# Nanobody variants against a Duganella DUF1493 family protein

Target, a DUF1493 family protein from unclassified Duganella: MKNYIWNELENFVRKEVGVFPAKILKRDTSLEDDLDVTGDDSDIFMEKFFGHFQVNVGDFDIDRYFSGEGGGLLGMLTKAILLKNAGKPNKIPLTLGMLEKAIVLKIWDTKQIESGI

Starting nanobody (both chains are numbered sequentially): QVQLVESGGGSVQAGGSLRLSCAASGSTISTYTMAWFRQAPGKGREGVAVIRHKPLSDDAVKGRFTISQDNAKNTLYLQMNSLKPEDTAMYYCAAGRRSRRLGFPNNPDLVDYWGQGTQVTVSS

This is the structural model for those sequences.
């Protein structure tokens, strides 16, 4: 079924993140920005994700996707300074659609997962 | 041991406002993940709002309910505006260990301490 992987992923996310009943999960839903998965919670969630779906960690780099200390005021200021000076953000939103791709691939391959962003 | 006591419930007409309070004793609430749950007649307890890294609320009450916490007073609040008859429920203050922060707003089994609840009744 085309939606079998999505349904299993959605159920996993609702359970492990604790998603409110009325929240609709979409492929463009961001773990950090939309679901408040950040800081130490990011490490915990990703560990469970890789284990549950038997996805090889591959070249996964958690610092590419998540703020180290939960994106507090200092983190937001740091990002603003880096964007101004470096021209590129330090963080790429990790979406549920990207998690779905990783399940299909059975490995985190950053190039393939981020293609089409 | 943490004791949680809710207050501020009552009857109100649709469109009205109420402010719920949850006074905590026995421990400081800043060391817990704090949330409000509600239970409508014939239904299970459902999370309504939580303070994790930031305040979060269910989309059904987004823009109408605001969860907040005053650590100096050791008190959790729920400001409820634009109340609707479907908001009629028993409202519970809940505390969970920070290690259970993920999963917390949605799963009553992760709650370590419950308050006794305060009734909110919204008449049309």
């Amino acid at each position: 079924m085309k939606n079998y992987i999505w349904n299993e992923l959605e159920n996993f996310v609702r359970k492990e993140v604790g998603v409110f009943p009325a929240k609709i999960l979409k492929r463009d839903t961001s773990l950090e920005d939309d679901l408040d998965v950040t800081g130490d919670d990011s490490d915990i969630f990703m560990e469970k994700f890789f284990g549950h779906f038997q996805v090889n960690v591959g070249d996964f780099d958690i610092d590419r996707y998540f703020s180290g200390e939960g994106g507090g005021l200092l983190g937001m200021l740091t990002k603003a300074i880096l964007l101004k000076n470096a021209g590129k953000p330090n963080k790429i939103p990790l979406t549920l659609g990207m998690l779905e791709k990783a399940i299909v691939l059975k490995i985190w391959d950053t190039k393939q997962i981020e293609s089409g962003i | 041991q943490v004791q949680l006591v809710e207050s501020g419930g009552g009857s109100v007409q649709a469109g009205g406002s109420l402010r719920l309070s949850c006074a905590a004793s026995g421990s400081t609430i800043s060391t817990y993940t704090m949330a409000w749950f509600r239970q409508a007649p014939g239904k299970g307890r459902e999370g309504v709002a939580v303070i994790r890294h930031k305040p979060l609320s269910d989309d059904a009450v987004k823009g109408r309910f605001t969860i907040s916490q005053d650590n100096a007073k050791n008190t959790l609040y729920l400001q409820m505006n634009s109340l609707k008859p479907e908001d009629t429920a028993m409202y519970y203050c809940a505390a969970g260990r920070r290690s259970r922060r993920l999963g917390f707003p949605n799963n009553p089994d992760l709650v370590d301490y419950w308050g006794q609840g305060t009734q909110v009744t919204v008449s049309s």

All structures and effects are computed predictions, and none has experimental confirmation.

## H53N/L56H/L102N

With H53N/L56H/L102N introduced, predicted affinity falls sharply. In the starting binder, His53 hydrogen-bonds to target Asp36, Thr38 and Asp41, Leu56 rests on Asp36, and Leu102 lies against Asp41 and Ile44. The mutant has no reliable placement on the target. Shortening His53 and making both leucines polar may each contribute.

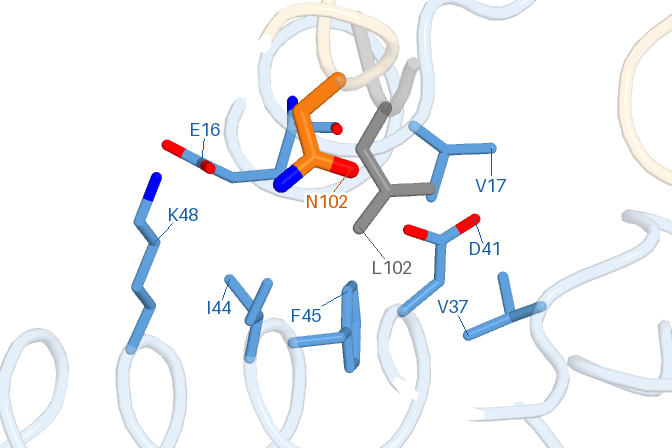
L102N near target Val17, Asp41, Ile44 and Phe45, with the old side chain gray, the new one orange and target residues blue. Here and below, any dashes link polar atoms that lie close in one sampled model; the description keeps to bonds found in a majority of the models.

## P105G

Per the model, P105G probably boosts affinity. In the binder's CDR3 loop, Pro105 sits against target Gly18 and Phe20, which glycine only grazes. However, binder Asn106 gains contact with target Phe20 and Pro21, and framework Glu46 reaches Pro21. Removing the rigid ring may let the loop settle closer. This mutant becomes the running best.

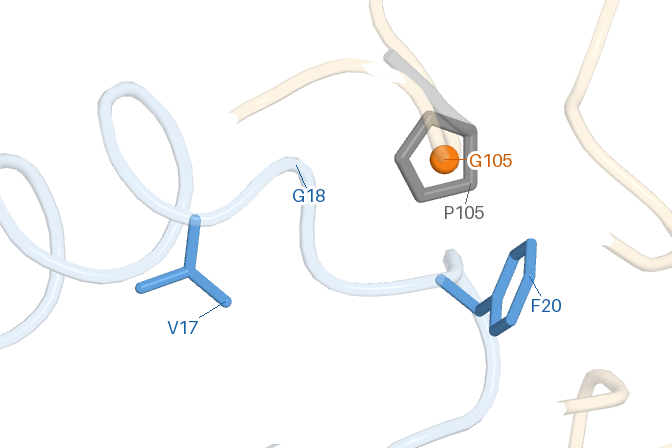
P105G near target Val17, Gly18 and Phe20.

## R52K/L56N/N106Y

Once R52K/L56N/N106Y is introduced, the nanobody is predicted to bind far more weakly, and its position becomes uncertain. Binder Arg52 normally forms a salt bridge with target Asp36 and hydrogen-bonds to the Val17 and Leu35 backbone, while Asn106 bonds to the Gly18 and Val19 backbone. Lysine offers fewer hydrogen-bonding directions, tyrosine may be too bulky, and Asn56 removes a nonpolar surface beside Asp36.

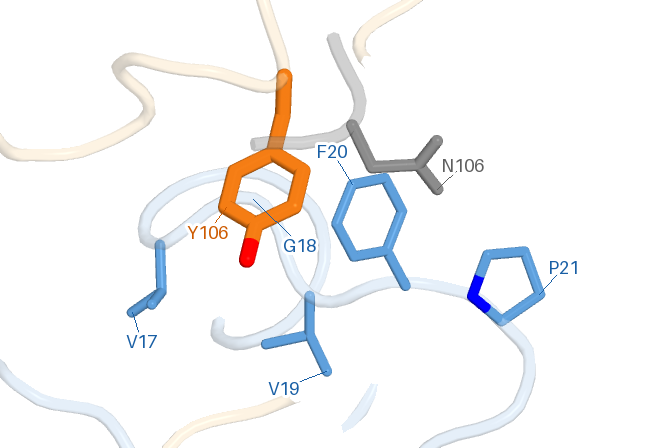
N106Y beside the target stretch from Val17 to Pro21.

## R52E/H53Q/D58E

With R52E/H53Q/D58E, computed affinity drops steeply and no dependable complex emerges. Glu52 would set a negative charge against target Asp36, and Gln53 replaces the ring that bonds to this acidic patch. Glu58 lengthens a side chain that contacts target Phe20 and bonds to the Ala22 backbone. Charge repulsion is a plausible cause, though it is not tested alone.

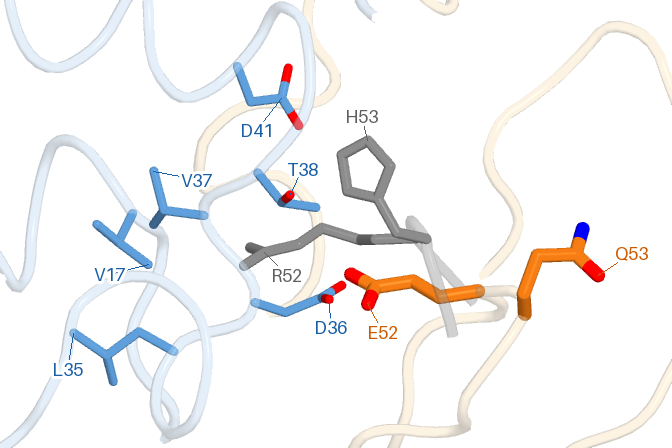
R52E and H53Q near target Leu35, Asp36, Thr38 and Asp41.

## T33V/V50I/K54R

The model suggests that T33V/V50I/K54R raises affinity. Where binder Lys54 simply rests on target Asp36, Arg54 forms a salt bridge with it and hydrogen-bonds to the Asp33 backbone. Binder Arg52 adds a bond to the Asp36 backbone, although Gly103 loses its bond to target Val17. Ile50 keeps the contact with target Phe20, and binder position 33 has no stable contact before or after. Arginine's broad charged group may explain the gain, but all three changes pass together into the running best.

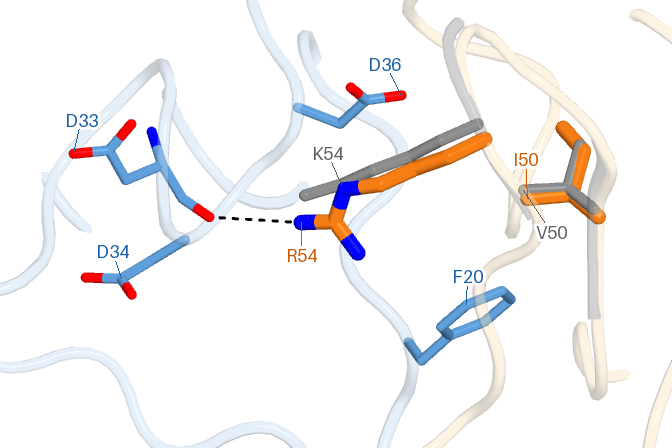
K54R and V50I with target Phe20, Asp33 and Asp36.

## R52K/L102V/G103H

Once R52K/L102V/G103H is introduced, predicted binding is weaker. Lys52 pairs with target Asp41, giving up arginine's salt bridge to Asp36 and its backbone bonds. Binder Leu102 lies against target Val17, Val37, Asp41 and Phe45 in the running best, whereas the shorter valine makes no lasting contact. His103 touches and bonds to target Val17, which glycine only brushes, but this apparently does not compensate.

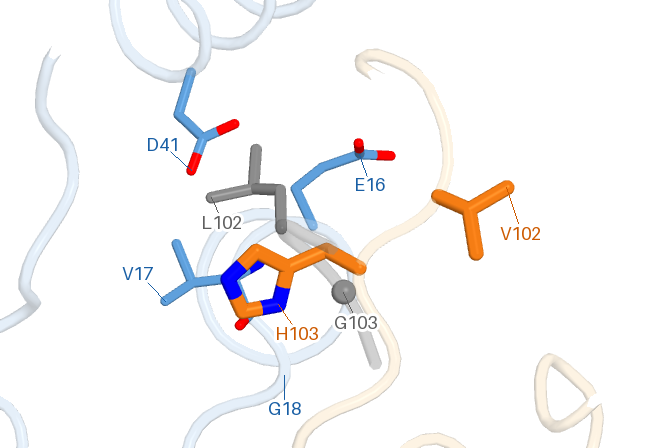
L102V and G103H near target Glu16, Val17, Gly18 and Asp41.

## R54K/S57I/N106H

With R54K/S57I/N106H, predicted affinity falls substantially. Lys54 keeps the bond to the target Asp33 backbone but loses the Asp36 salt bridge. Ile57, like serine, only skims target Phe20. His106 still bonds to the target Gly18 and Val19 backbone but leaves Pro21, while binder Glu46 also loses Pro21 and Asp58 loses Ala22. The larger ring may push the binder off this loop.

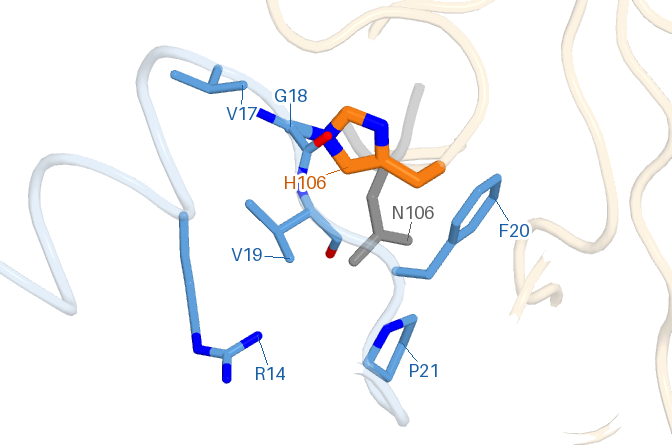
N106H near target Gly18, Val19, Phe20 and Pro21.

## R52N/D58M/R101H

Per the model, R52N/D58M/R101H probably lowers affinity greatly, leaving the binding mode unresolved. Binder Arg52 and Arg101 form salt bridges with target Asp36 and Asp41, respectively, which shorter, largely neutral replacements are unlikely to reproduce. Met58 also lacks the carboxylate that bonds to the target Ala22 backbone.

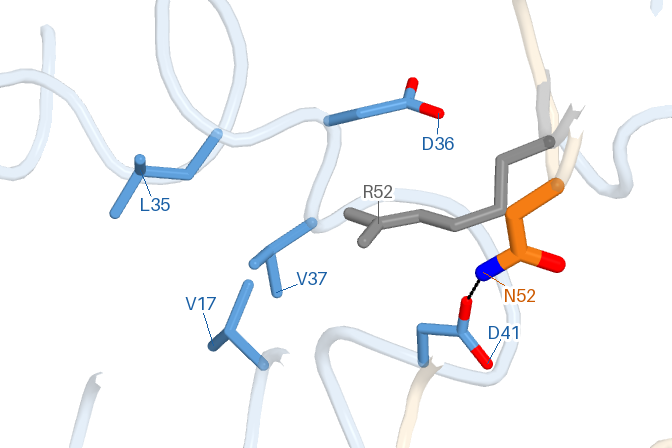
R52N near target Val17, Leu35, Asp36 and Asp41.

## S57A/F104L

Once S57A/F104L is introduced, the nanobody becomes a tighter binder in the prediction. Binder position 57 remains at the fringe of target Phe20, and neither Phe104 nor Leu104 holds a steady contact. The contacts do not explain the gain. Both changes join the running best.

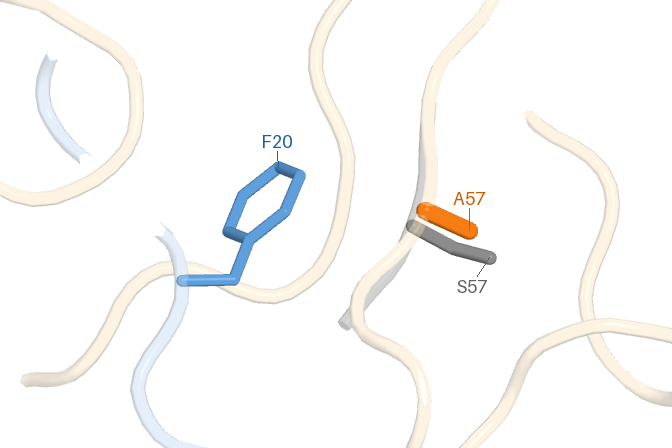
S57A beside target Phe20.

## D58N/G105Y

With D58N/G105Y, expected affinity falls sharply and the binder has no credible placement. Asn58 keeps the size of aspartate but removes its charge beside target Ala22. Tyr105 puts a large ring next to target Gly18 and Phe20, where replacing proline with glycine is favorable. Either could be responsible.

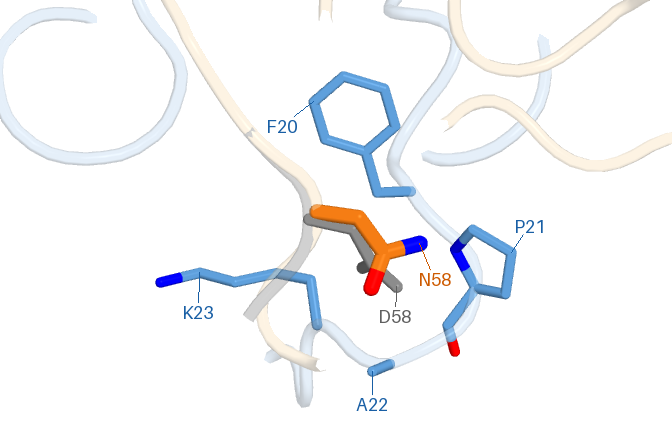
D58N near target Phe20, Pro21, Ala22 and Lys23.

## D58Y/L102E

The model indicates that D58Y/L102E greatly reduces affinity, and it finds no trustworthy complex. Tyr58 replaces the compact hydrogen-bond acceptor at target Ala22 with an aromatic ring. Glu102 would bring negative charge against target Asp41 and nonpolar Val17 and Phe45, a setting that seems better suited to leucine.

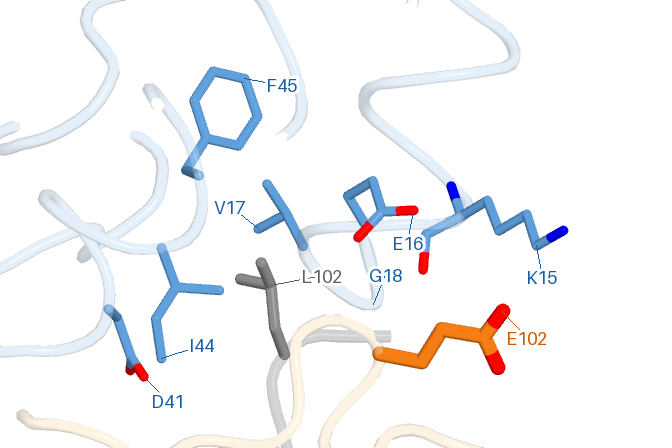
L102E near target Val17, Asp41, Ile44 and Phe45.

## G103L/G105L

Once G103L/G105L is introduced, modelled binding is much weaker, with no well-defined arrangement. Binder Gly103 only brushes target Lys15 to Gly18, and Gly105 brushes Gly18 and Phe20. Such light contact need not mean spare room: the glycines may allow a close approach or backbone angles that leucine disfavors.

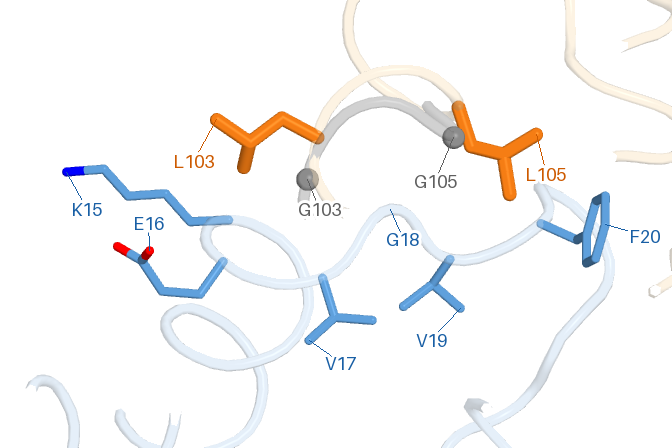
G103L and G105L along target Lys15 to Phe20.

## R54G/L56I

With R54G/L56I, predicted affinity falls. Gly54 loses arginine's interactions with target Asp33 and Asp36, and neighboring His53 loses its hydrogen bonds to Asp36 and its contact with Asp41. Ile56 stays on target Asp36 and adds Phe20. The weakened polar network probably outweighs that added contact.

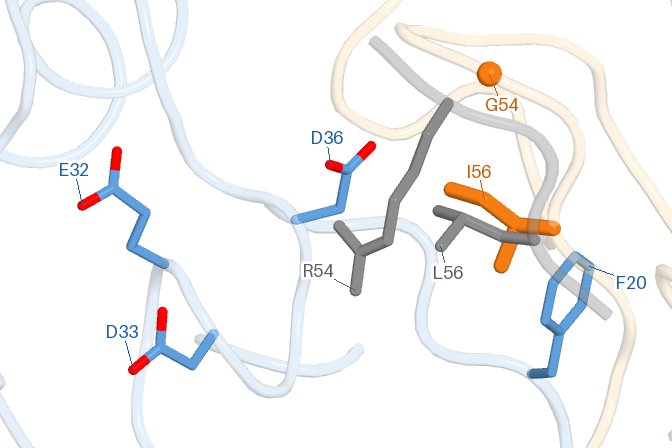
R54G and L56I with target Phe20, Asp33 and Asp36.

## D58R

Per the model, D58R probably lowers affinity by a wide margin, and this change alone leaves the binder without a reliable position. Arginine cannot accept a hydrogen bond from the target Ala22 backbone as aspartate can, and it brings positive charge near target Lys23. A preference for a short, acidic side chain would fit this result and the mutants carrying Glu, Met, Asn or Tyr here.

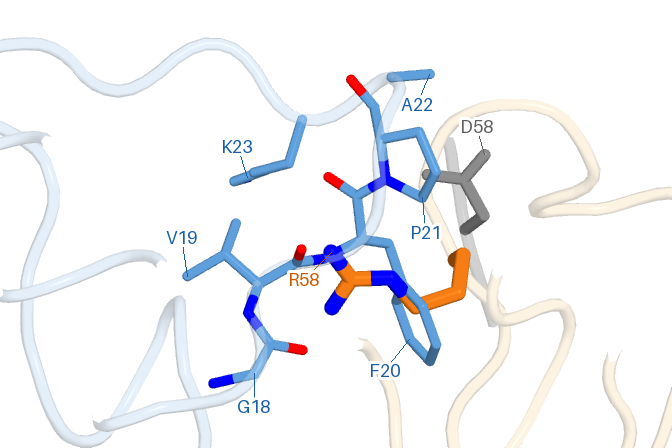
D58R near target Phe20, Ala22 and Lys23.

## D59W/G103D/G105R

Once D59W/G103D/G105R is introduced, predicted binding is far weaker and the complex is poorly defined. Binder Asp59 lies against target Ala22 and Lys23, where tryptophan adds bulk and removes a complementary charge. Asp103 and Arg105 may crowd the target's Lys15 to Phe20 stretch. These effects cannot be separated.

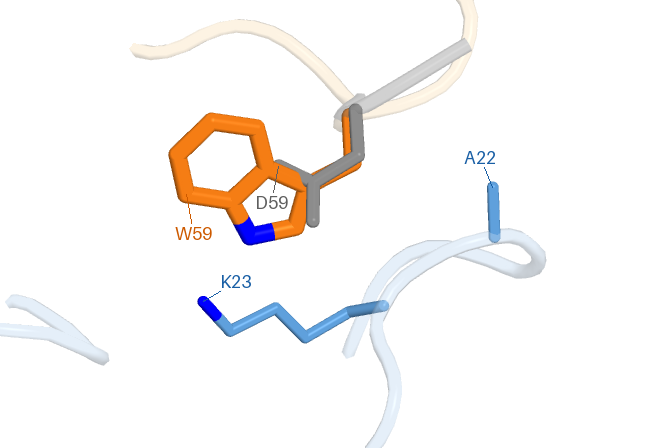
D59W beside target Ala22 and Lys23.

## Final design and target preferences

The overall best design carries T33V/V50I/K54R/S57A/F104L/P105G. It has a confidently modelled interface and much higher predicted affinity than the starting nanobody.

Final sequence: QVQLVESGGGSVQAGGSLRLSCAASGSTISTYVMAWFRQAPGKGREGVAIIRHRPLADDAVKGRFTISQDNAKNTLYLQMNSLKPEDTAMYYCAAGRRSRRLGLGNNPDLVDYWGQGTQVTVSS

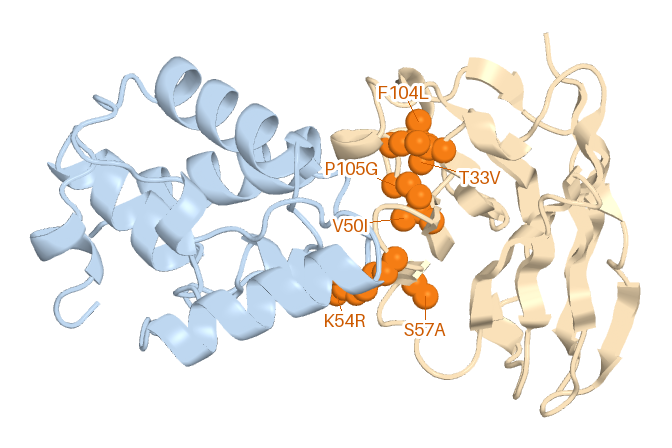
The final complex, with the target pale blue, the binder pale orange and side chains that differ from the start as orange spheres.

At the target's acidic patch around Asp36 and Asp41, the predictions favor arginines at binder positions 52, 54 and 101, with His53 supplying hydrogen bonds and Leu56 resting on Asp36. Beside this patch, they favor nonpolar Leu102, long enough to reach target Val17, Val37 and Phe45.

Along the target's Gly18 to Lys23 loop, they favor compact polar groups that bond to the backbone: binder Asn106 at Gly18 and Val19, and Asp58 at Ala22. Binder Ile50 covers target Phe20, Asp59 adjoins Lys23, and glycines at 103 and 105 appear to let CDR3 fit closely.

The predictions argue against shortening the arginines or exchanging them for lysine, making position 102 smaller or polar, enlarging positions 103, 105 or 106, and replacing Asp58. Only P105G and D58R are tested alone, so the other preferences are inferred from combined changes.